Changing an antibody against ClpS

The target is the ATP-dependent Clp protease adapter protein ClpS from Rhodobacterales.

Target sequence: MALPLGNTRSMLSNVTLMADRKDNDDNDVGVALDVKPKTKRPPLYKVMILNDDFTPMEFVVMVLERFFGMSHAQSFELMLTVHKKGLAVVGVYSHEIAETKVAQVMDFAQRHQHPLQCTMEKE

Starting antibody Fv, numbered sequentially along each chain: VH: QVQLVQSGGGLVQPGGSLRVSCAASGFTFSDYHMDWVRQAPGKGFEWVGRSRSKRAGYTTEYAASVRGRFTISRHTSEDLLYLELNTVKTEDTAVYFCARLPRRGRGSGWLKYILDIWGQGTMVTVSS VL: DIQMTQSPSSVSASVGDRVIITCRASQGIAEFLAWYQQKPGRAPRLLIYDASKLQSGVPSRFSGRGSGTEFTLTINSLQPEDFATYYCQQTVRSPLTFGGGTKVEIK

Folding the sequences together gives this model.
Amino acid sequence: MALPLGNTRSMLSNVTLMADRKDNDDNDVGVALDVKPKTKRPPLYKVMILNDDFTPMEFVVMVLERFFGMSHAQSFELMLTVHKKGLAVVGVYSHEIAETKVAQVMDFAQRHQHPLQCTMEKE
Amino acid sequence: QVQLVQSGGGLVQPGGSLRVSCAASGFTFSDYHMDWVRQAPGKGFEWVGRSRSKRAGYTTEYAASVRGRFTISRHTSEDLLYLELNTVKTEDTAVYFCARLPRRGRGSGWLKYILDIWGQGTMVTVSS
Amino acid sequence: DIQMTQSPSSVSASVGDRVIITCRASQGIAEFLAWYQQKPGRAPRLLIYDASKLQSGVPSRFSGRGSGTEFTLTINSLQPEDFATYYCQQTVRSPLTFGGGTKVEIK
Repeated sequence: MALPLGNTRSMLSNVTLMADRKDNDDNDVGVALDVKPKTKRPPLYKVMILNDDFTPMEFVVMVLERFFGMSHAQSFELMLTVHKKGLAVVGVYSHEIAETKVAQVMDFAQRHQHPLQCTMEKE
Repeated sequence: QVQLVQSGGGLVQPGGSLRVSCAASGFTFSDYHMDWVRQAPGKGFEWVGRSRSKRAGYTTEYAASVRGRFTISRHTSEDLLYLELNTVKTEDTAVYFCARLPRRGRGSGWLKYILDIWGQGTMVTVSS
Repeated sequence: DIQMTQSPSSVSASVGDRVIITCRASQGIAEFLAWYQQKPGRAPRLLIYDASKLQSGVPSRFSGRGSGTEFTLTINSLQPEDFATYYCQQTVRSPLTFGGGTKVEIK
């Protein structure tokens, strides 16, 4: 039950008059919804960069600057963290944004022929 | 055993062209990134560019001062690295060195730009 | 670009002396610094990588230390064969950049 946006009357023509409600979880639309709160936060996803023995340090820094909006100093520190610990979280996003970031990084690394791995997992 | 032996070089007029060569032996040439570095007489070192390994598609990278004028390439079956100097200027007068970036042990982490083996150098003089 | 500044530009020393050469980076480079020795008319030789790690075949009288922006190369007991010019180089990114060199002359 996403998005109770029921503040717009543009749907007066209501061709969906057959709203056969199976689940009574329509809670924020100005009806006296004494329904138990069923709000759920969308899950968030960690995006991570993994160490390897072939990707140049400067490429990792550039990826962090370009796709994650980090300053040079932040990017260098995170690059060192990956170097030292094997991986690091580079950001936390909604599912769709996390997928986009992973795809962008993987495509960019492949185009530059570096084996850099970027992945995501539910927080 | 592991070595880089250079050849070519000499005198060239401004605007001219010259090719210098670097022959690799004692290691699997295709596995290594290779750099060109130059040293003007009485001066320190200036990086010229890189031919990346076969794993990296033999792609190249150049210093701003030479981009568009110099070309780095490989003869992969003969284990030769080339530097073609085109449209040369007097500022290009230097000893040109080829150098190898090491392949460090497994689990060493990110690639570092260390130059572990150097050729003996080739003098290029650009003079009218 | 990362600028590398090296001092002194030259030093005159006797056999047996301790010689210290300093290298400074214009920005933090962690431990990613190499030291090279070059004798007149010869190719450079890698001495030290990762600021402090001795390359195979290099005498133990050579040592390096430092991190961040400040680095030193030490020759603990200068030998006649140590007459040379010494260069630092940052290994983090292209273009590769070198210190201006330190010429070690034997008195």

All structures and binding effects here are computed rather than measured, and may be mistaken.

1. What follows from heavy-chain A56->M / light-chain F32->P, when A56 only grazes target Q113 and F32 rests on target M57 and L80? The variant is predicted to weaken binding greatly. M56 reaches target H114, but P32 keeps only M57. CDR-H3 also rearranges around target D53, and heavy-chain L111 loses its backbone hydrogen bond with target M57. Proline probably covers the hydrophobic patch less well than an aromatic ring, though either change could be responsible.

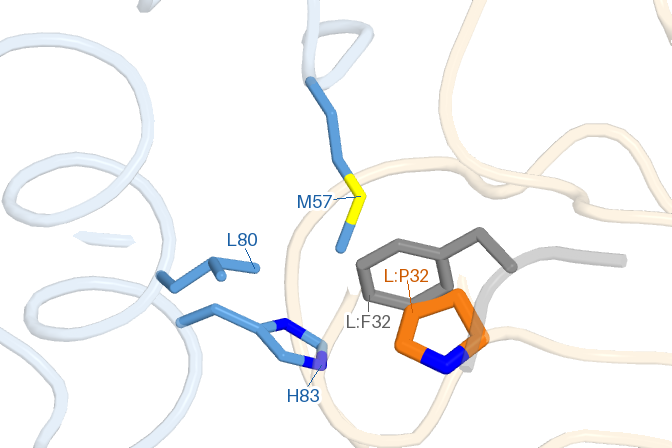
Light-chain F32->P is shown with target M57, L80 and H83, with the old side chain gray, the new one orange and target residues blue. Dashes in these pictures mark polar contacts in a single prediction; the text follows the consensus of the predictions, so the two can differ.

2. Heavy-chain R55 lies against target F54, and light-chain R93 against target E58. How does heavy-chain R55->N / light-chain R93->N compare with the starting design? It is far inferior by the score. N55 merely brushes target Q113, and N93 hardly reaches E58. Both contacts fade with the shorter side chains, but that alone does not establish why the drop is so large.

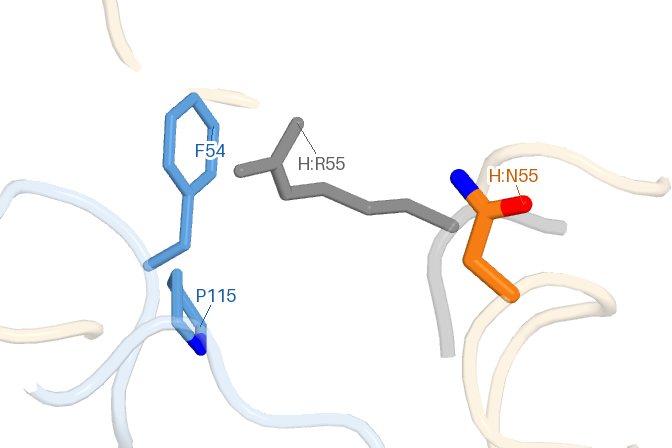
Heavy-chain R55->N is shown with target F54 and P115.

3. In CDR-H3, G107 and G109 both hydrogen-bond to target D53 through their backbones. What does heavy-chain G107->P / G109->K do? Predicted binding stays about the same, and the starting design is kept. P107, which has no backbone NH to donate, makes no steady contact, while K109 leans on target N51. Heavy-chain S108 also lets go of D53, but heavy-chain R104 forms a salt bridge with it and packs against target F54. One way of holding the aspartate seems to substitute for another.

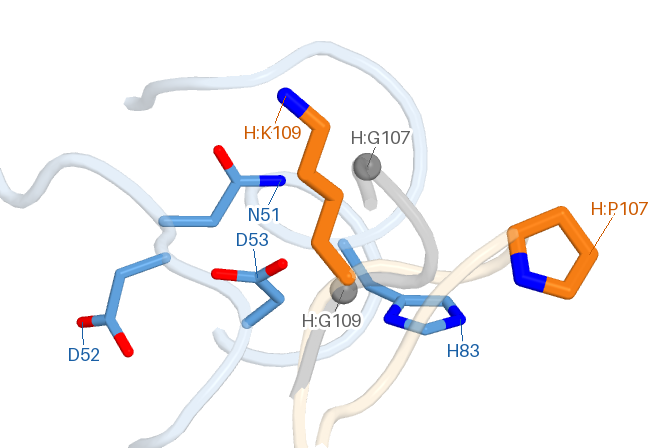
Heavy-chain G107->P / G109->K is shown with target N51, D52, D53 and H83.

4. What is the effect of heavy-chain Y113->H, at a tyrosine that packs against target P56 and E58 and hydrogen-bonds to E58? This single change is predicted to weaken binding sharply. Histidine keeps the hydrogen bond but loses the packing. The loop shifts around target D53, and heavy-chain L111 loses its backbone bond with target M57. A hydrogen bond is evidently not enough here, and the larger ring may also help seat the loop.

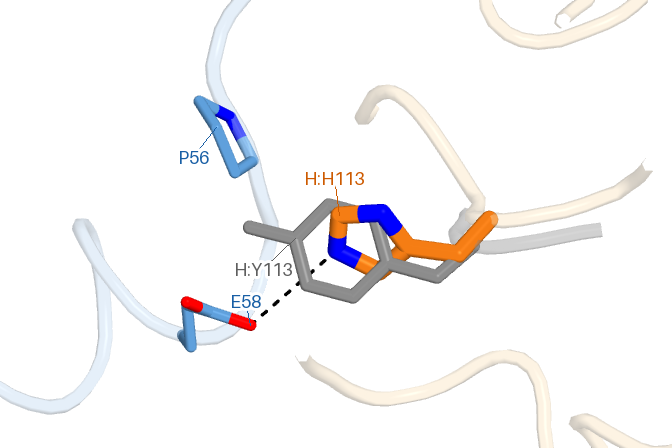
Heavy-chain Y113->H is shown with target P56 and E58.

5. How does heavy-chain R55->E fare, reversing the charge of the residue that lies on target F54? The variant is roughly level by the score and is not carried forward. E55 only skims target Q113, while heavy-chain R104 takes up F54 and heavy-chain G105 replaces G107 and S108 in bonding to target D53. The arginine at 55 thus appears dispensable, so losing it is unlikely to explain variant 2 by itself.

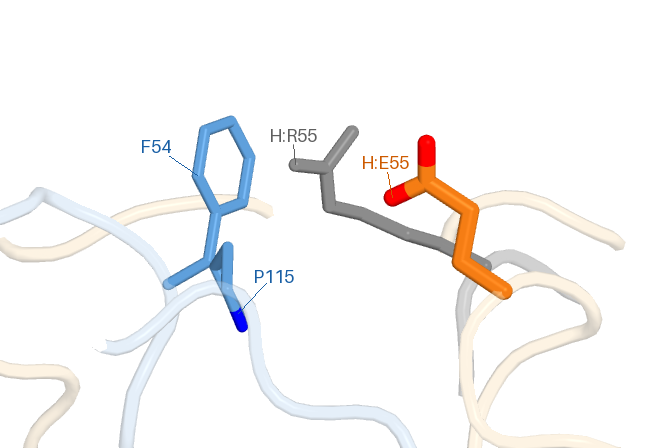
Heavy-chain R55->E is shown with target F54 and P115.

6. Heavy-chain R50 is in marginal contact with target E58, and heavy-chain G109 makes its backbone bond to target D53. What comes of R50->S / G109->I? By the score, the variant is far inferior to the starting design. The model cannot place it on the target with confidence, so there are no new contacts to interpret. A branched isoleucine might strain the loop, or R50 might support the binding site, but these are guesses.

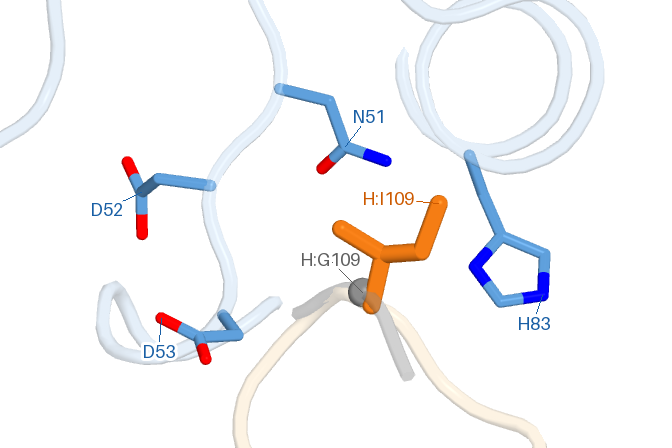
Heavy-chain G109->I is shown with target N51, D52, D53 and H83.

7. What about heavy-chain K112->G / light-chain V92->I, where both original residues touch target M57 and V92 also touches target F76? The pair is predicted to weaken binding substantially. G112 retains only a trace of contact with M57, while I92 keeps M57 and trades F76 for target M79. Glycine removes packing and may loosen CDR-H3, although the bulkier isoleucine could contribute too.

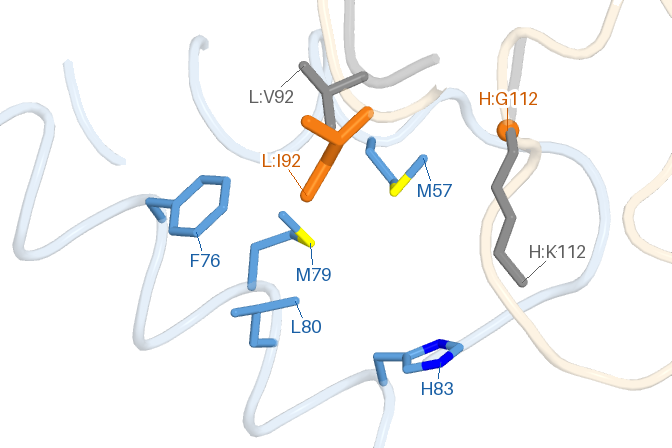
Heavy-chain K112->G / light-chain V92->I is shown with target M57, F76, M79, L80 and H83.

8. With heavy-chain K112 on target M57 and light-chain R93 on target E58, what results from heavy-chain K112->R / light-chain R93->S? This variant is predicted to strengthen binding and becomes the best design so far. R112 and S93 keep the same partners. Heavy-chain R104 now packs on target D53 and F54 and forms a salt bridge with D53, while heavy-chain R55, G107 and S108 lose their contacts there. A similar exchange brought no gain in variant 3, so the contacts do not clearly explain the improvement or assign it to either change.

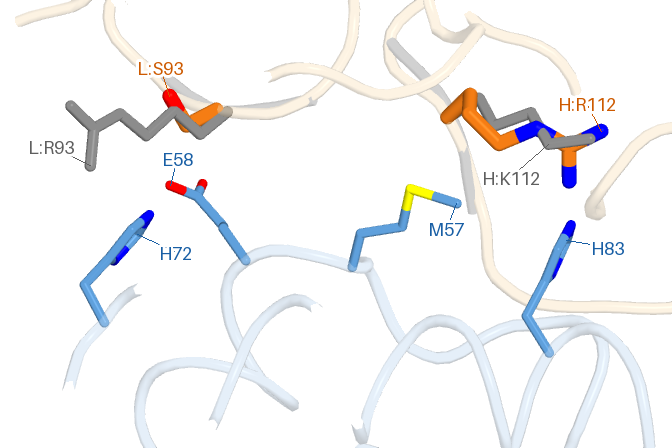
Heavy-chain K112->R / light-chain R93->S is shown with target M57, E58, H72 and H83.

9. Heavy-chain W110 sits in a pocket formed by target I49, N51, D52, T55, M57, V60, M79, V82, H83 and L116, with its ring hydrogen-bonded to the M79 backbone, and light-chain S93 touches target E58. How does heavy-chain W110->S / light-chain S93->R perform? It is far inferior by the score to the best design so far. No reliable bound arrangement emerges. Since the starting design docked with R93, the likelier cause is the small, polar serine leaving a largely hydrophobic pocket empty.

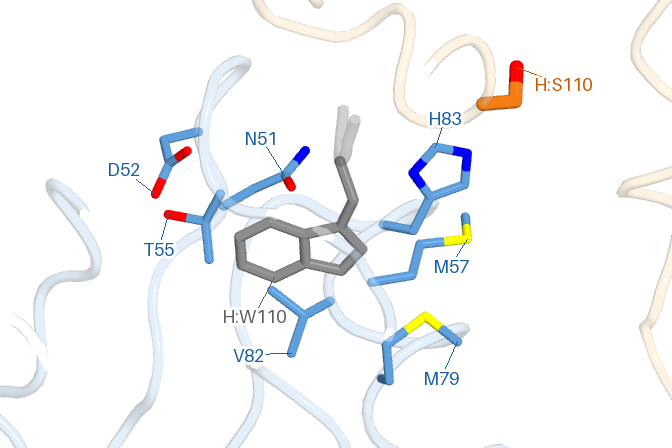
Heavy-chain W110->S, laid onto the earlier design's pose, is shown with target N51, D52, T55, M57, M79, V82 and H83.

10. What does heavy-chain R112->T / Y113->R bring, given that R112 rests on target M57 and Y113 engages target P56 and E58? Binding is predicted to weaken markedly. T112 still touches M57, and R113 packs on P56 and makes a salt bridge with E58, so the contact pattern gives little warning. Together with variant 4, this suggests that tyrosine's shape matters more than charge pairing, though the threonine may share the blame.

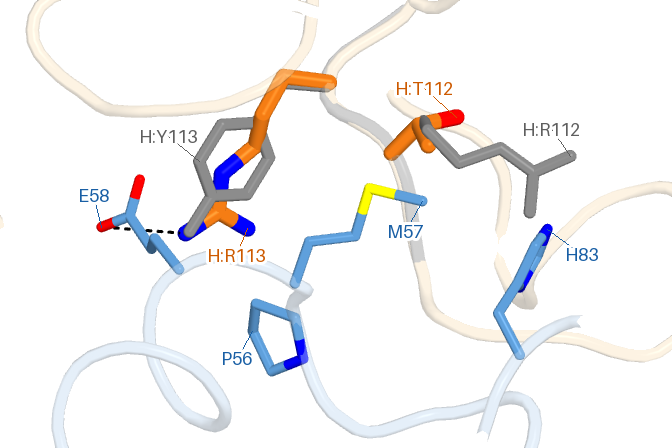
Heavy-chain R112->T / Y113->R is shown with target P56, M57, E58 and H83.

11. Heavy-chain G109 bonds to target D53, and light-chain S94 holds target E58 through both its backbone and its hydroxyl. What happens with heavy-chain G109->H / light-chain S94->W? The result is far inferior by the score. H109 turns to target H83, packing and hydrogen-bonding there, while heavy-chain F110's predecessor in the pocket, W110, loses its own bond to H83. W94 packs on E58 but keeps only the backbone bond. The added contacts apparently fail to make up for the hydrogen bonds they displace.

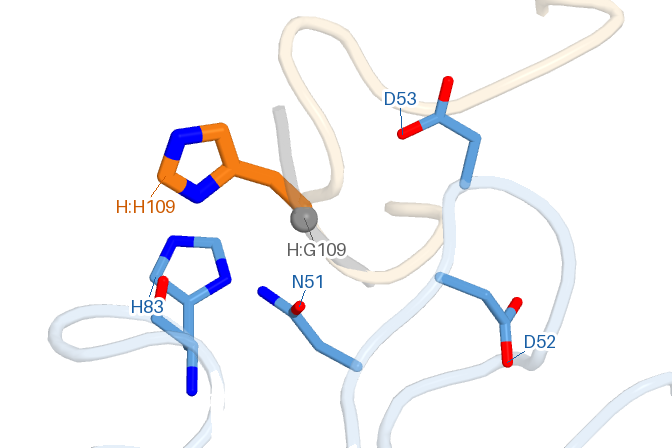
Heavy-chain G109->H is shown with target N51, D52, D53 and H83.

12. At those same positions, which bond to target D53 and E58, what is the effect of heavy-chain G109->R / light-chain S94->Y? The variant is predicted to weaken binding, though less severely than the previous one. R109 only brushes target N51, D52, D53 and H83, and Y94 retains just the backbone bond to E58. Heavy-chain W110 again loses its bond to H83, and heavy-chain G57 loses one to target Q113. Serine's small hydroxyl may suit E58 better than a ring does, but neither variant tests position 94 alone.

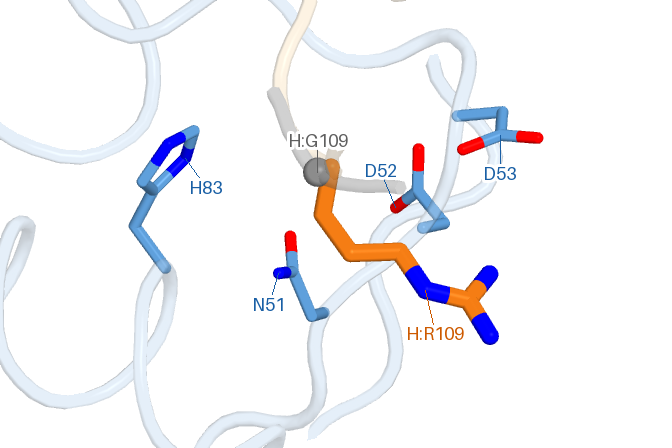
Heavy-chain G109->R is shown with target N51, D52, D53 and H83.

13. What does heavy-chain W110->F do, at the residue that fills the target pocket and hydrogen-bonds to the M79 backbone? It is predicted to strengthen binding, and this variant is the new best design so far. F110 gives up that bond and the contact with target I49, but keeps the other pocket contacts and adds a backbone bond to target N51. Light-chain E31 gains a salt bridge with target K84, light-chain F32 reaches target F76, and heavy-chain R55 returns to target F54. The smaller ring may fill the pocket while letting the surrounding loops settle closer.

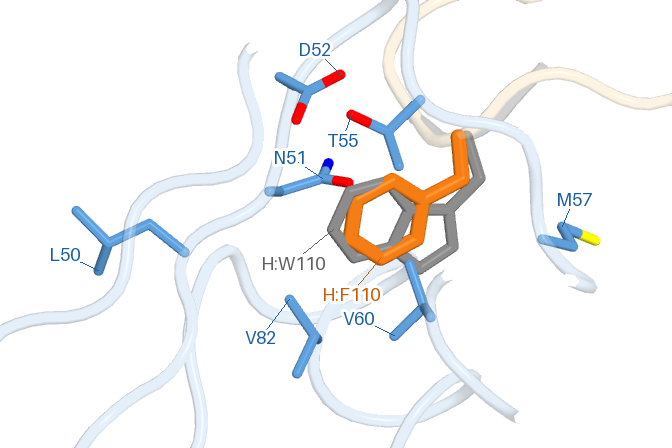
Heavy-chain W110->F is shown with target L50, N51, D52, T55, M57, V60 and V82.

14. Heavy-chain R112 now touches target M57 and H83, and light-chain V92 touches target F76. Where does heavy-chain R112->K / light-chain V92->I stand? It is inferior by the score to the best design so far. K112 keeps M57 but loses H83, while I92 stays on F76. Arginine's longer reach may be useful, which would fit variant 8, but isoleucine also appeared in variant 7 and could carry a cost of its own.

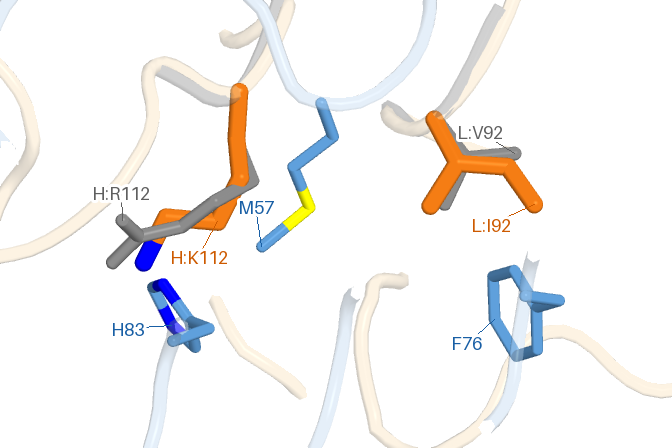
Heavy-chain R112->K / light-chain V92->I is shown with target M57, F76 and H83.

15. What follows from heavy-chain H33->Y / R104->G, when H33 in CDR-H1 has no steady target contact and R104 packs on target D53 and F54? The variant is predicted to strengthen binding and is kept. Y33 packs against target P56, while G104 barely reaches its former partners. Heavy-chain R106 gains a backbone bond to D53, and heavy-chain F110 loses its bond to N51. Tyrosine rings stack well on proline, and glycine may let the loop wrap around D53 more easily, but the two effects cannot be separated.

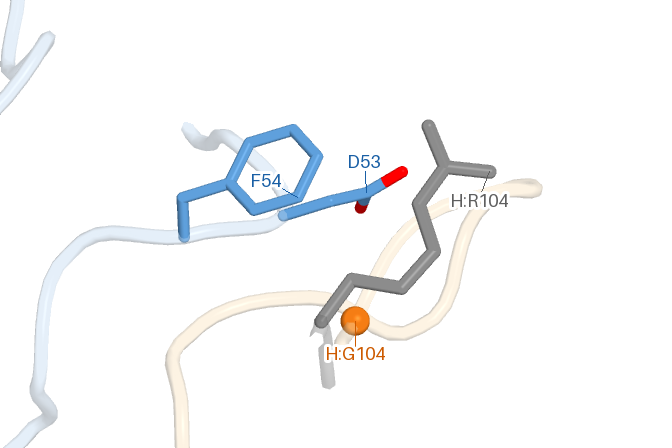
Heavy-chain R104->G is shown with target D53 and F54.

The best design overall is variant 15, which combines heavy-chain H33->Y / R104->G / W110->F / K112->R with light-chain R93->S. It is far superior to the starting design by the score, and its interface is modelled with confidence.

Final sequence: VH: QVQLVQSGGGLVQPGGSLRVSCAASGFTFSDYYMDWVRQAPGKGFEWVGRSRSKRAGYTTEYAASVRGRFTISRHTSEDLLYLELNTVKTEDTAVYFCARLPRGGRGSGFLRYILDIWGQGTMVTVSS VL: DIQMTQSPSSVSASVGDRVIITCRASQGIAEFLAWYQQKPGRAPRLLIYDASKLQSGVPSRFSGRGSGTEFTLTINSLQPEDFATYYCQQTVSSPLTFGGGTKVEIK

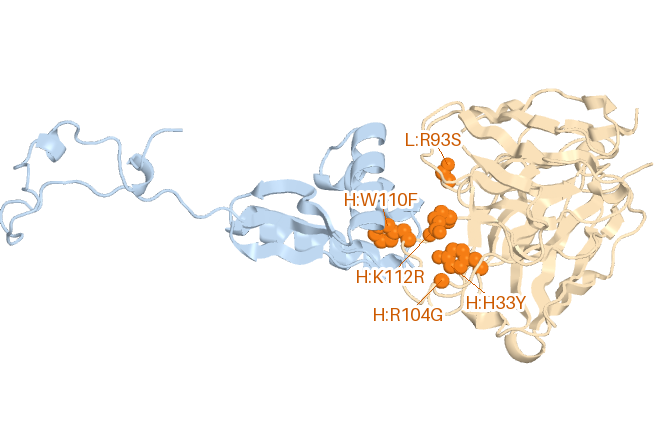
The whole final complex is shown with the target pale blue, the binder pale orange and the side chains that differ from the start as orange spheres.

For this target, the predictions favor an aromatic anchor at heavy-chain 110, with phenylalanine ahead of tryptophan, in the pocket lined by target M57, V60, M79, V82 and L116. Around it, CDR-H3 binds through its backbone: positions 106 to 109 hold target D53, and L111 pairs with target T55 and M57. Heavy-chain Y113 is favored against target P56 and E58. Less certain, because they were only changed in pairs, are heavy-chain Y33 on P56, heavy-chain R112 on M57, light-chain F32 and V92 on the hydrophobic surface around target F76, and light-chain S93 and S94 beside E58.

The predictions argue against shrinking heavy-chain Y113 to histidine and, more tentatively, against a small polar residue at heavy-chain 110, short side chains at heavy-chain 112, proline at light-chain 32 and large rings at light-chain 94. Glycine is the safest choice at heavy-chain 109, although lysine was tolerated in one pairing. Added salt bridges do not reliably improve predicted binding, whereas a well-fitted ring in the pocket does.